Changing a nanobody against a bacterial thioredoxin-like protein

The target is a bacterial thioredoxin-like fold domain-containing protein.

Target sequence: MKIKVLGTGCAKCDQLERDVINCLAEMDVAADVEKVKDINKIMDYKVMLTPALVINDKVKVSGKAPKKTEIEKLIKEELS

Starting nanobody, numbered sequentially along the chain: EVQLLESGGGLVQPGGSLRLSCAASGRISDIYRMAWFRQAPGKERELVSEIYSDGDINYADSVKGRFTISRDNSKNTLYLQMNSLKPEDTAVYYCNAVIREGRRYYAYWGQGTLVTVSS

This is the structural model for those sequences.
């Protein structure tokens, strides 16, 4: 599983990365987590708003930082 | 491989104190976060406190002002000082470590230590 947090370094983007990492730990799931700050790379995902959460090249959320419970659901969707 | 070993649990009266320890051993490359979780019978496991590698610390509202998390980086040991203990603090307390290797994050859990606060 590869998870990317898209954003140019805002506090919400940093908190989203932490929440993703902590959700993975609590679910006992190992994954690659990368924060993508390069605007050109962010645009390749065709998202209009940051922060954005991408799991296995699928944009799951754009324009908001979801709560931990929603992040857990999104991770579970990609496990099955 | 990383191993976590908790100690310091036991039986204590309300208002008492305990200090939990968690020793981390094995191949540790980059500790991202260490934490204490607890699970009471019939309840979901909950975060008690966490400490990040940059020193940022968070506490659950139910333990603020009573519990203190600390870390000895030279020994890779995590502590939880628990003061003014209440019956609702009764739970199995688990140590958790998140290790970063490159872009990959790994979680390790201890076996837990029982804390009983009884009237």
């Amino acid at each position: 599983m590869k998870i990317k947090v898209l954003g140019t370094g805002c506090a919400k983007c940093d908190q989203l990365e932490r929440d993703v990492i902590n959700c993975l730990a609590e679910m006992d799931v190992a994954a690659d987590v990368e924060k993508v700050k390069d605007i050109n790379k962010i645009m390749d995902y065709k998202v209009m708003l940051t922060p954005a959460l991408v799991i296995n090249d699928k944009v799951k959320v754009s324009g908001k930082a979801p709560k931990k419970t929603e992040i857990e659901k999104l991770i579970k969707e990609e496990l099955s | 491989e990383v191993q976590l070993l908790e100690s310091g649990g036991g039986l204590v009266q309300p208002g008492g104190s305990l200090r939990l320890s968690c020793a981390a051993s094995g191949r540790i490359s980059d500790i991202y976060r260490m934490a204490w979780f607890r699970q009471a019978p019939g309840k979901e496991r909950e975060l008690v406190s966490e400490i990040y590698s940059d020193g940022d610390i968070n506490y659950a509202d139910s333990v603020k002002g009573r519990f203190t998390i600390s870390r000895d980086n030279s020994k890779n040991t995590l502590y939880l000082q628990m003061n003014s203990l209440k019956p609702e603090d009764t739970a199995v307390y688990y140590c958790n470590a998140v290790i970063r290797e490159g872009r990959r994050y790994y979680a390790y859990w201890g076996q837990g230590t029982l804390v009983t606060v009884s009237s």

All structures and binding outcomes here are computational estimates, and none has been measured.

The first trial makes two changes to the starting binder, our initial reference: Arg33Gln in CDR1 and Tyr106Leu in CDR3. Arg33 hydrogen-bonds to and rests against target Asn22, while Tyr106 lies on target Ala30. When you put these changes into the binder, predicted affinity falls sharply. No reliable pose emerges. Both new side chains are smaller and may not reach their partners, but either could be responsible.

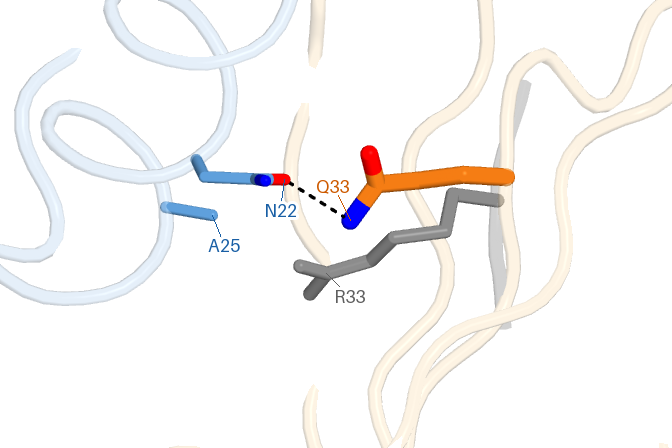
Arg33Gln near target Asn22 and Ala25, with the old side chain gray, the new one orange and target residues blue. Dashes in these pictures mark polar contacts in a single prediction; the text counts only contacts that most of the models share.

Next come Tyr52Trp in CDR2 and Tyr105Ala in CDR3. Tyr52 leans on target Arg18 and hydrogen-bonds to Asn22. Tyr105 covers target Ile21 and Val33 and makes a backbone hydrogen bond with Ala31. Our calculations indicate that the pair disfavors complex formation. The placement is uncertain, but alanine would leave a hydrophobic patch uncovered, and tryptophan lacks tyrosine's hydroxyl.

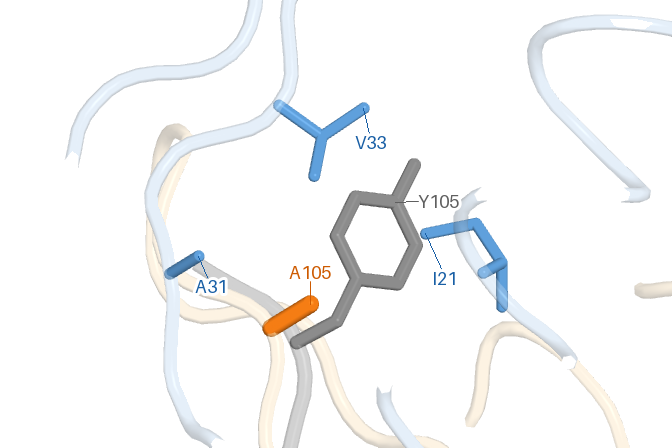
Tyr105Ala with target Ile21, Ala31 and Val33.

The third trial combines Tyr52Lys and Tyr105Pro, at the same two tyrosines, with Ala107Arg, where the CDR3 alanine touches target Ala25. The set appears strongly detrimental to predicted binding and yields no trustworthy pose. Lysine would bring positive charge near target Arg18, and proline has no backbone NH to offer a neighboring strand.

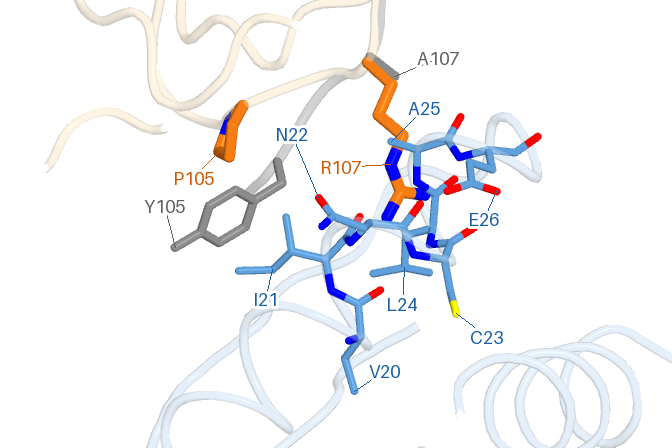
Tyr105Pro and Ala107Arg in an overlay with target residues Val20 through Glu26.

Tyr52Ala and Tyr105Phe revisit those tyrosines alongside Asp56Lys, which replaces a CDR2 residue salt-bridged to target Arg18. With these changes, the binder's modelled hold loosens greatly. The geometry is unresolved, though losing a ring and reversing a charge beside the same arginine is a plausible cause.

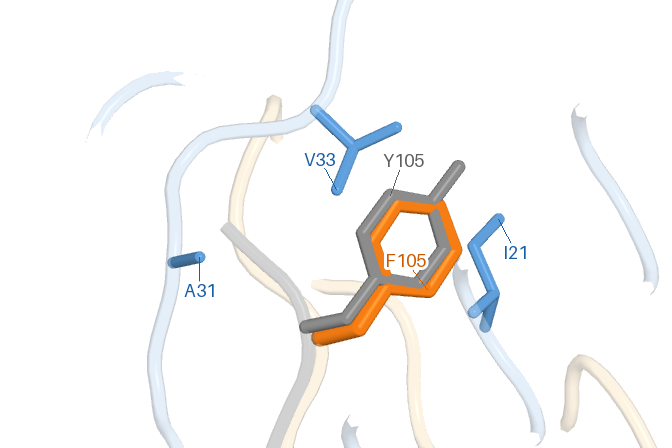
Tyr105Phe with target Ile21, Ala31 and Val33.

Arg33Asn and Tyr52Asp alter two residues that hydrogen-bond to target Asn22. Against the reference, the pair likely loses on binding by a wide margin, in a prediction that settles on no pose. Aspartate might seem to suit target Arg18, but both replacements may be too short to preserve the original contacts.

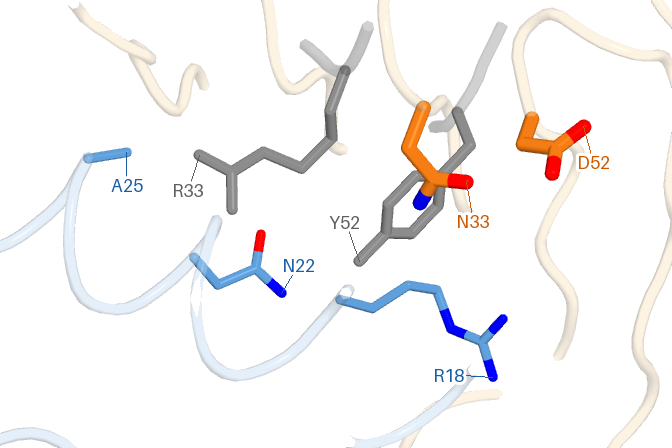
Arg33Asn and Tyr52Asp with target Arg18, Asn22 and Ala25.

The sixth trial makes Arg103Asn and Ala107Trp in CDR3. Arg103 pairs its backbone with target Val33 and forms a salt bridge with Glu34, while Ala107 touches target Ala25. Predicted binding after these changes: improved. The binder shifts, and Asn103 now rests on target Lys35 and pairs with its backbone. Trp107 lies against target Ile21, Leu24 and Val33 and hydrogen-bonds to the Ile21 backbone. Binder Tyr32 gains a hydrogen bond to target Glu17, while Tyr52 loses its bond to Asn22. Added hydrophobic burial or a better-seated loop may explain the gain, though neither change is tested alone. Both carry forward into the new reference.

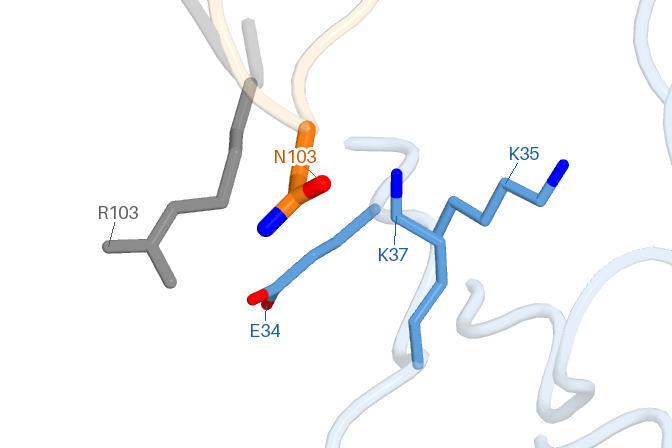
Arg103Asn in an overlay with target Glu34, Lys35 and Lys37.

Tyr32Arg, Asn103Leu and Tyr105Phe follow. In this reference, both tyrosines hydrogen-bond to target Glu17 and touch Ile21. Tyr105 also covers target Val33 and, like Asn103, contacts Lys35. When you put this trio into the binder, predicted affinity drops steeply. No dependable pose is found, and losing both hydroxyls beside Glu17 is one possible reason.

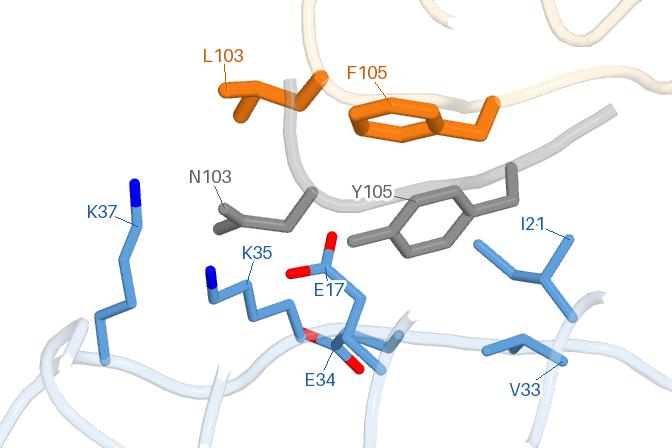
Tyr105Phe and Asn103Leu in an overlay with target Glu17, Ile21, Val33, Glu34, Lys35 and Lys37.

Arg33Lys swaps a hydrogen-bond partner of target Asn22, and Asn103Arg restores the starting residue at the position that now pairs with target Lys35. Our calculations indicate that together they strongly disfavor complex formation. There is no clear pose to inspect, but in the shifted arrangement an arginine at 103 might be repelled by the target's nearby lysines.

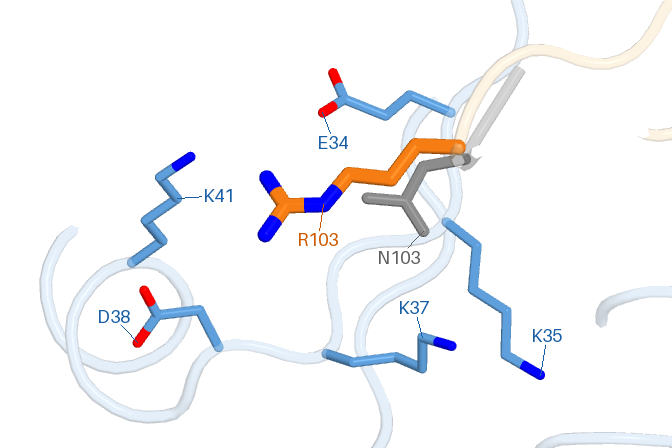
Asn103Arg in an overlay with target Glu34, Lys35, Lys37, Asp38 and Lys41.

The ninth trial pairs Tyr32Glu, at the ring touching target Glu17 and Ile21, with Asn103Ser, beside target Lys35. The pair appears highly detrimental to computed binding, leaving the placement uncertain. Glutamate would remove cover from Ile21 and face another acid in Glu17, which may matter more than the serine.

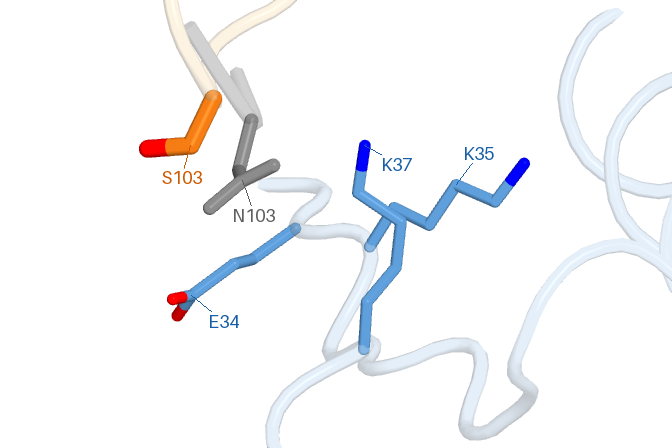
Asn103Ser in an overlay with target Glu34, Lys35 and Lys37.

Next are Glu50Gln, Arg104His and Trp107Leu. Glu50 in CDR2 hydrogen-bonds to target Asn22, Arg104 in CDR3 forms salt bridges with target Asp32 and Glu34, and Trp107 covers target Ile21, Leu24 and Val33. With these changes, the predicted hold is about the same. Gln50 keeps the Asn22 bond, His104 hydrogen-bonds to Asp32 and touches Glu34, and Leu107 sits on target Ala25. Binder Tyr105 gains a backbone bond with target Val33. The substitute contacts seem to compensate, suggesting that the large ring at 107 is dispensable. The reference stays.

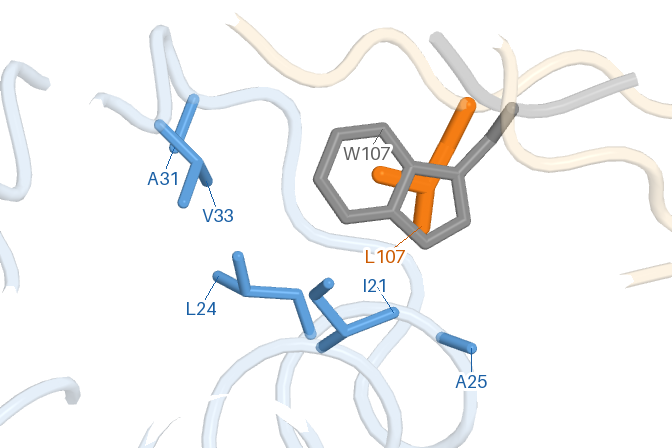
Trp107Leu with target Ile21, Leu24, Ala25, Ala31 and Val33.

Glu50Asp shortens the side chain bonded to target Asn22, and Tyr105Phe removes the hydroxyl bonded to target Glu17. Against the reference, the pair is predicted to lose heavily on binding. No convincing pose results. Even conservative swaps can break hydrogen bonds that depend on exact reach, which may be happening here.

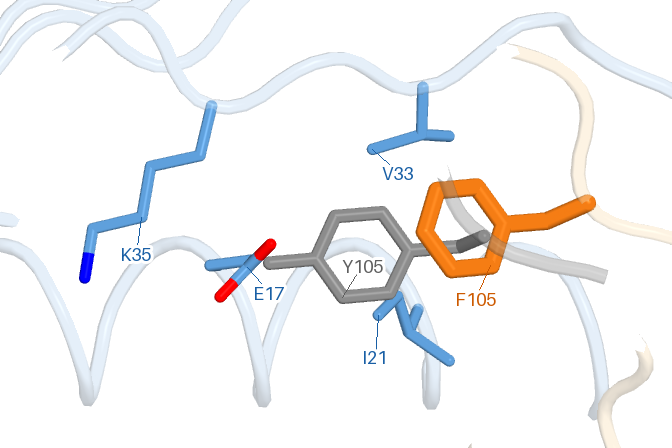
Tyr105Phe with target Glu17, Ile21, Val33 and Lys35.

The twelfth trial makes Tyr52Ile, Asn58Asp and Arg100Lys. Tyr52 rests on target Arg18, Asn58 in CDR2 has no steady partner, and Arg100 in CDR3 forms a salt bridge with target Glu17 while lying near Lys35. Predicted binding after these changes: greatly reduced. Ile52 still touches Arg18, but neither Asp58 nor Lys100 engages the target. Binder Tyr32 also lets go of Glu17, Asp54 of Arg18, and Val98 of Ile21. This broad retreat from the target's helix probably accounts for the loss.

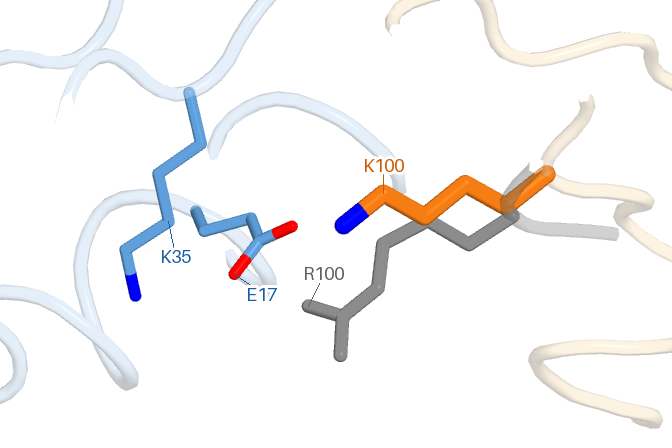
Arg100Lys with target Glu17 and Lys35.

Tyr32Leu, Asn103Ser and Arg104Pro replace residues that contact, respectively, target Glu17 and Ile21, Lys35, and the acidic pair Asp32 and Glu34. When you put them into the binder, expected affinity falls a long way. The pose is undetermined, but leucine and proline lack polar side chains, and proline may also distort CDR3 where it follows the target's strand.

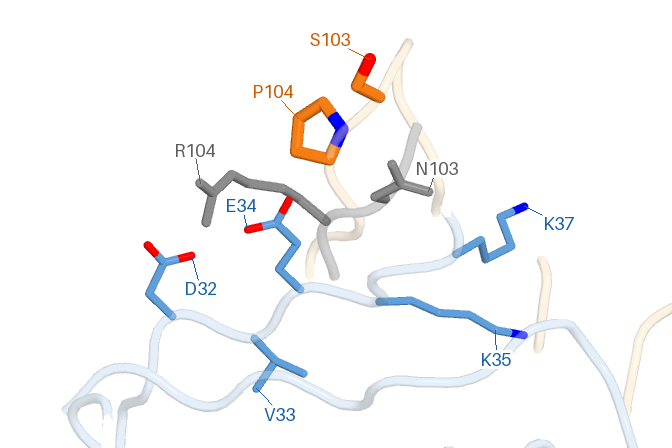
Asn103Ser and Arg104Pro in an overlay with target Asp32, Val33, Glu34, Lys35 and Lys37.

Tyr52Trp enlarges the ring on target Arg18, while Tyr105Glu replaces the one spanning target Glu17, Ile21, Val33 and Lys35. Our calculations indicate that the combination weighs heavily against complex formation, and they offer no firm pose. An acid would plausibly be a poor fit on a hydrophobic patch bordered by Glu17.

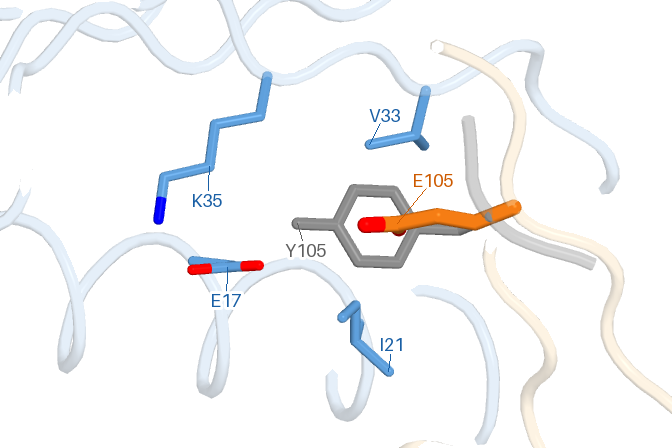
Tyr105Glu in an overlay with target Glu17, Ile21, Val33 and Lys35.

Then come Arg33Ser, Tyr52Phe and Asp56Ser. Arg33 bonds to target Asn22, while Tyr52 rests on target Arg18 and Asp56 forms a salt bridge with it. The set appears detrimental to modelled binding. Phe52 stays on Arg18 and Ser56 hydrogen-bonds to it, but Ser33 has no steady contact, and binder Asn103 leaves target Lys35. A new salt bridge from binder Arg45 to target Asp28 apparently cannot offset these weaker anchors.

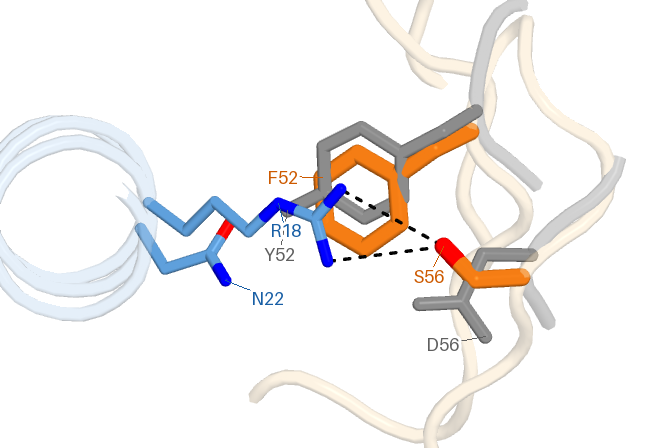
Tyr52Phe and Asp56Ser with target Arg18 and Asn22.

Tyr32Asn and Tyr52Gln exchange rings for amides, the first at target Glu17 and Ile21 and the second at target Arg18. With this pair, the predicted hold loosens markedly, and no credible pose is found. Amides can form hydrogen bonds, but probably cannot replace the broad surfaces these rings lay against the helix.

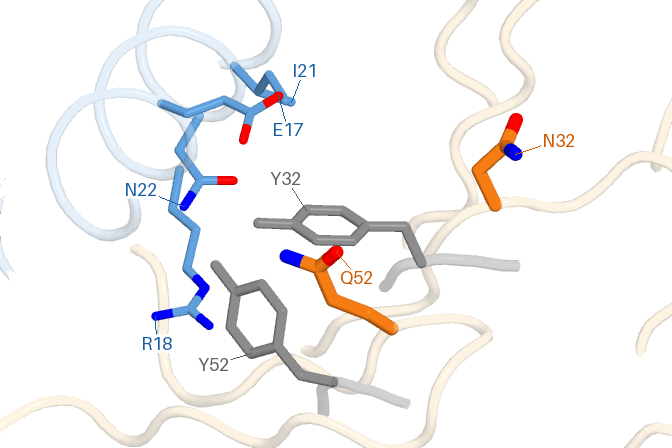
Tyr32Asn and Tyr52Gln with target Glu17, Arg18, Ile21 and Asn22.

Arg100Tyr replaces a salt-bridge partner of target Glu17, and Trp107Lys replaces the ring on target Ile21, Leu24 and Val33. Against the reference, the pair likely loses on binding, and by a large predicted margin. The placement is unclear, though burying a lysine among hydrophobic residues could be costly, on top of the lost salt bridge.

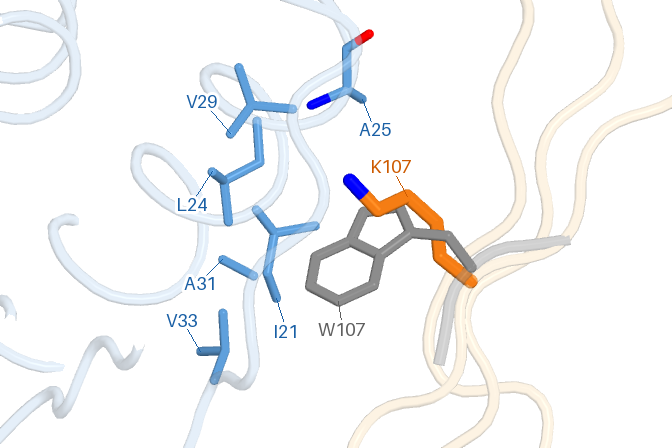
Trp107Lys in an overlay with target Ile21, Leu24, Ala25, Val29, Ala31 and Val33.

The eighteenth trial combines Arg33Lys, Val98Ile and Trp107Ser. Arg33 bonds to target Asn22, Val98 in CDR3 touches target Ile21, and Trp107 covers target Ile21, Leu24 and Val33. Predicted binding after these changes: improved. The pose shifts again. Lys33 keeps the Asn22 bond, Ile98 reaches both Ile21 and Ala25, and Ser107 sits on Ala25 and hydrogen-bonds to its backbone. Binder Tyr52 regains target Asn22, Asn103 pairs with the target Val33 backbone, and Arg45 bonds to the target Glu26 backbone, although Tyr32 loses Glu17. A smaller residue at 107 and a larger one at 98 may fit the helix more closely, but their contributions cannot be separated. All three changes carry forward.

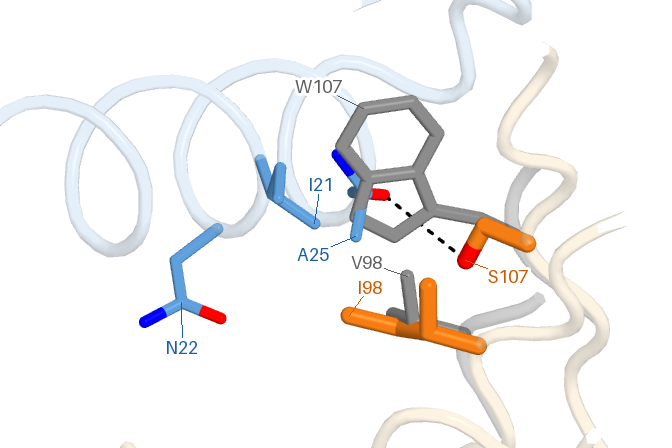
Trp107Ser and Val98Ile in an overlay with target Ile21, Asn22 and Ala25.

This last reference is the best design overall. It differs from the start by Arg33Lys, Val98Ile, Arg103Asn and Ala107Ser and is predicted to bind far better, with moderate confidence in the modelled interface.

Final sequence: EVQLLESGGGLVQPGGSLRLSCAASGRISDIYKMAWFRQAPGKERELVSEIYSDGDINYADSVKGRFTISRDNSKNTLYLQMNSLKPEDTAVYYCNAIIREGNRYYSYWGQGTLVTVSS

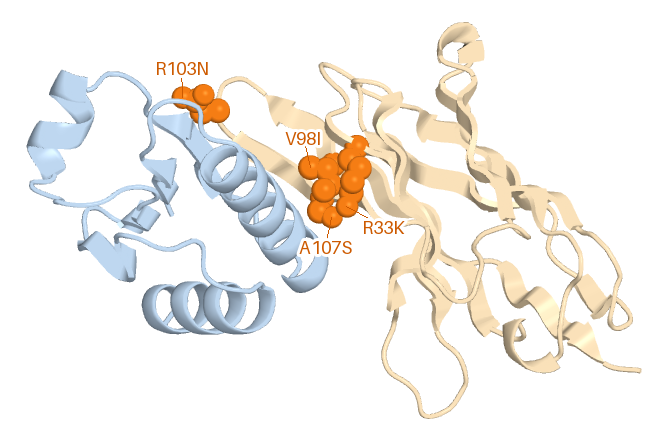
The final complex, with the target pale blue, the binder pale orange and side chains that differ from the start shown as orange spheres.

The predictions favor a binder that grips both the target's helix and its neighboring strand. On the helix, target Arg18 takes the acidic pair Asp54 and Asp56 plus the Tyr52 ring. Target Asn22 takes hydrogen bonds from Tyr52 and a long basic side chain at binder position 33. Target Ile21 and Ala25 suit hydrophobic cover from Tyr32, Ile98 and Tyr105, with an uncharged residue at 107, which can be as small as serine. Framework residues Phe37 and Arg45 meet target Glu26.

Along the strand, the favored design pairs the backbones of Asn103 and Tyr105 with target Val33 and Ala31, sets Arg104 against target Asp32, and rests Tyr106 on target Ala30. The predictions argue against replacing the tyrosines at 32, 52 and 105, shortening 33 to a small polar residue, putting positive charge at 56 or 107, and placing proline in the strand-pairing stretch. Every trial combines changes, so these preferences remain inferences about individual positions.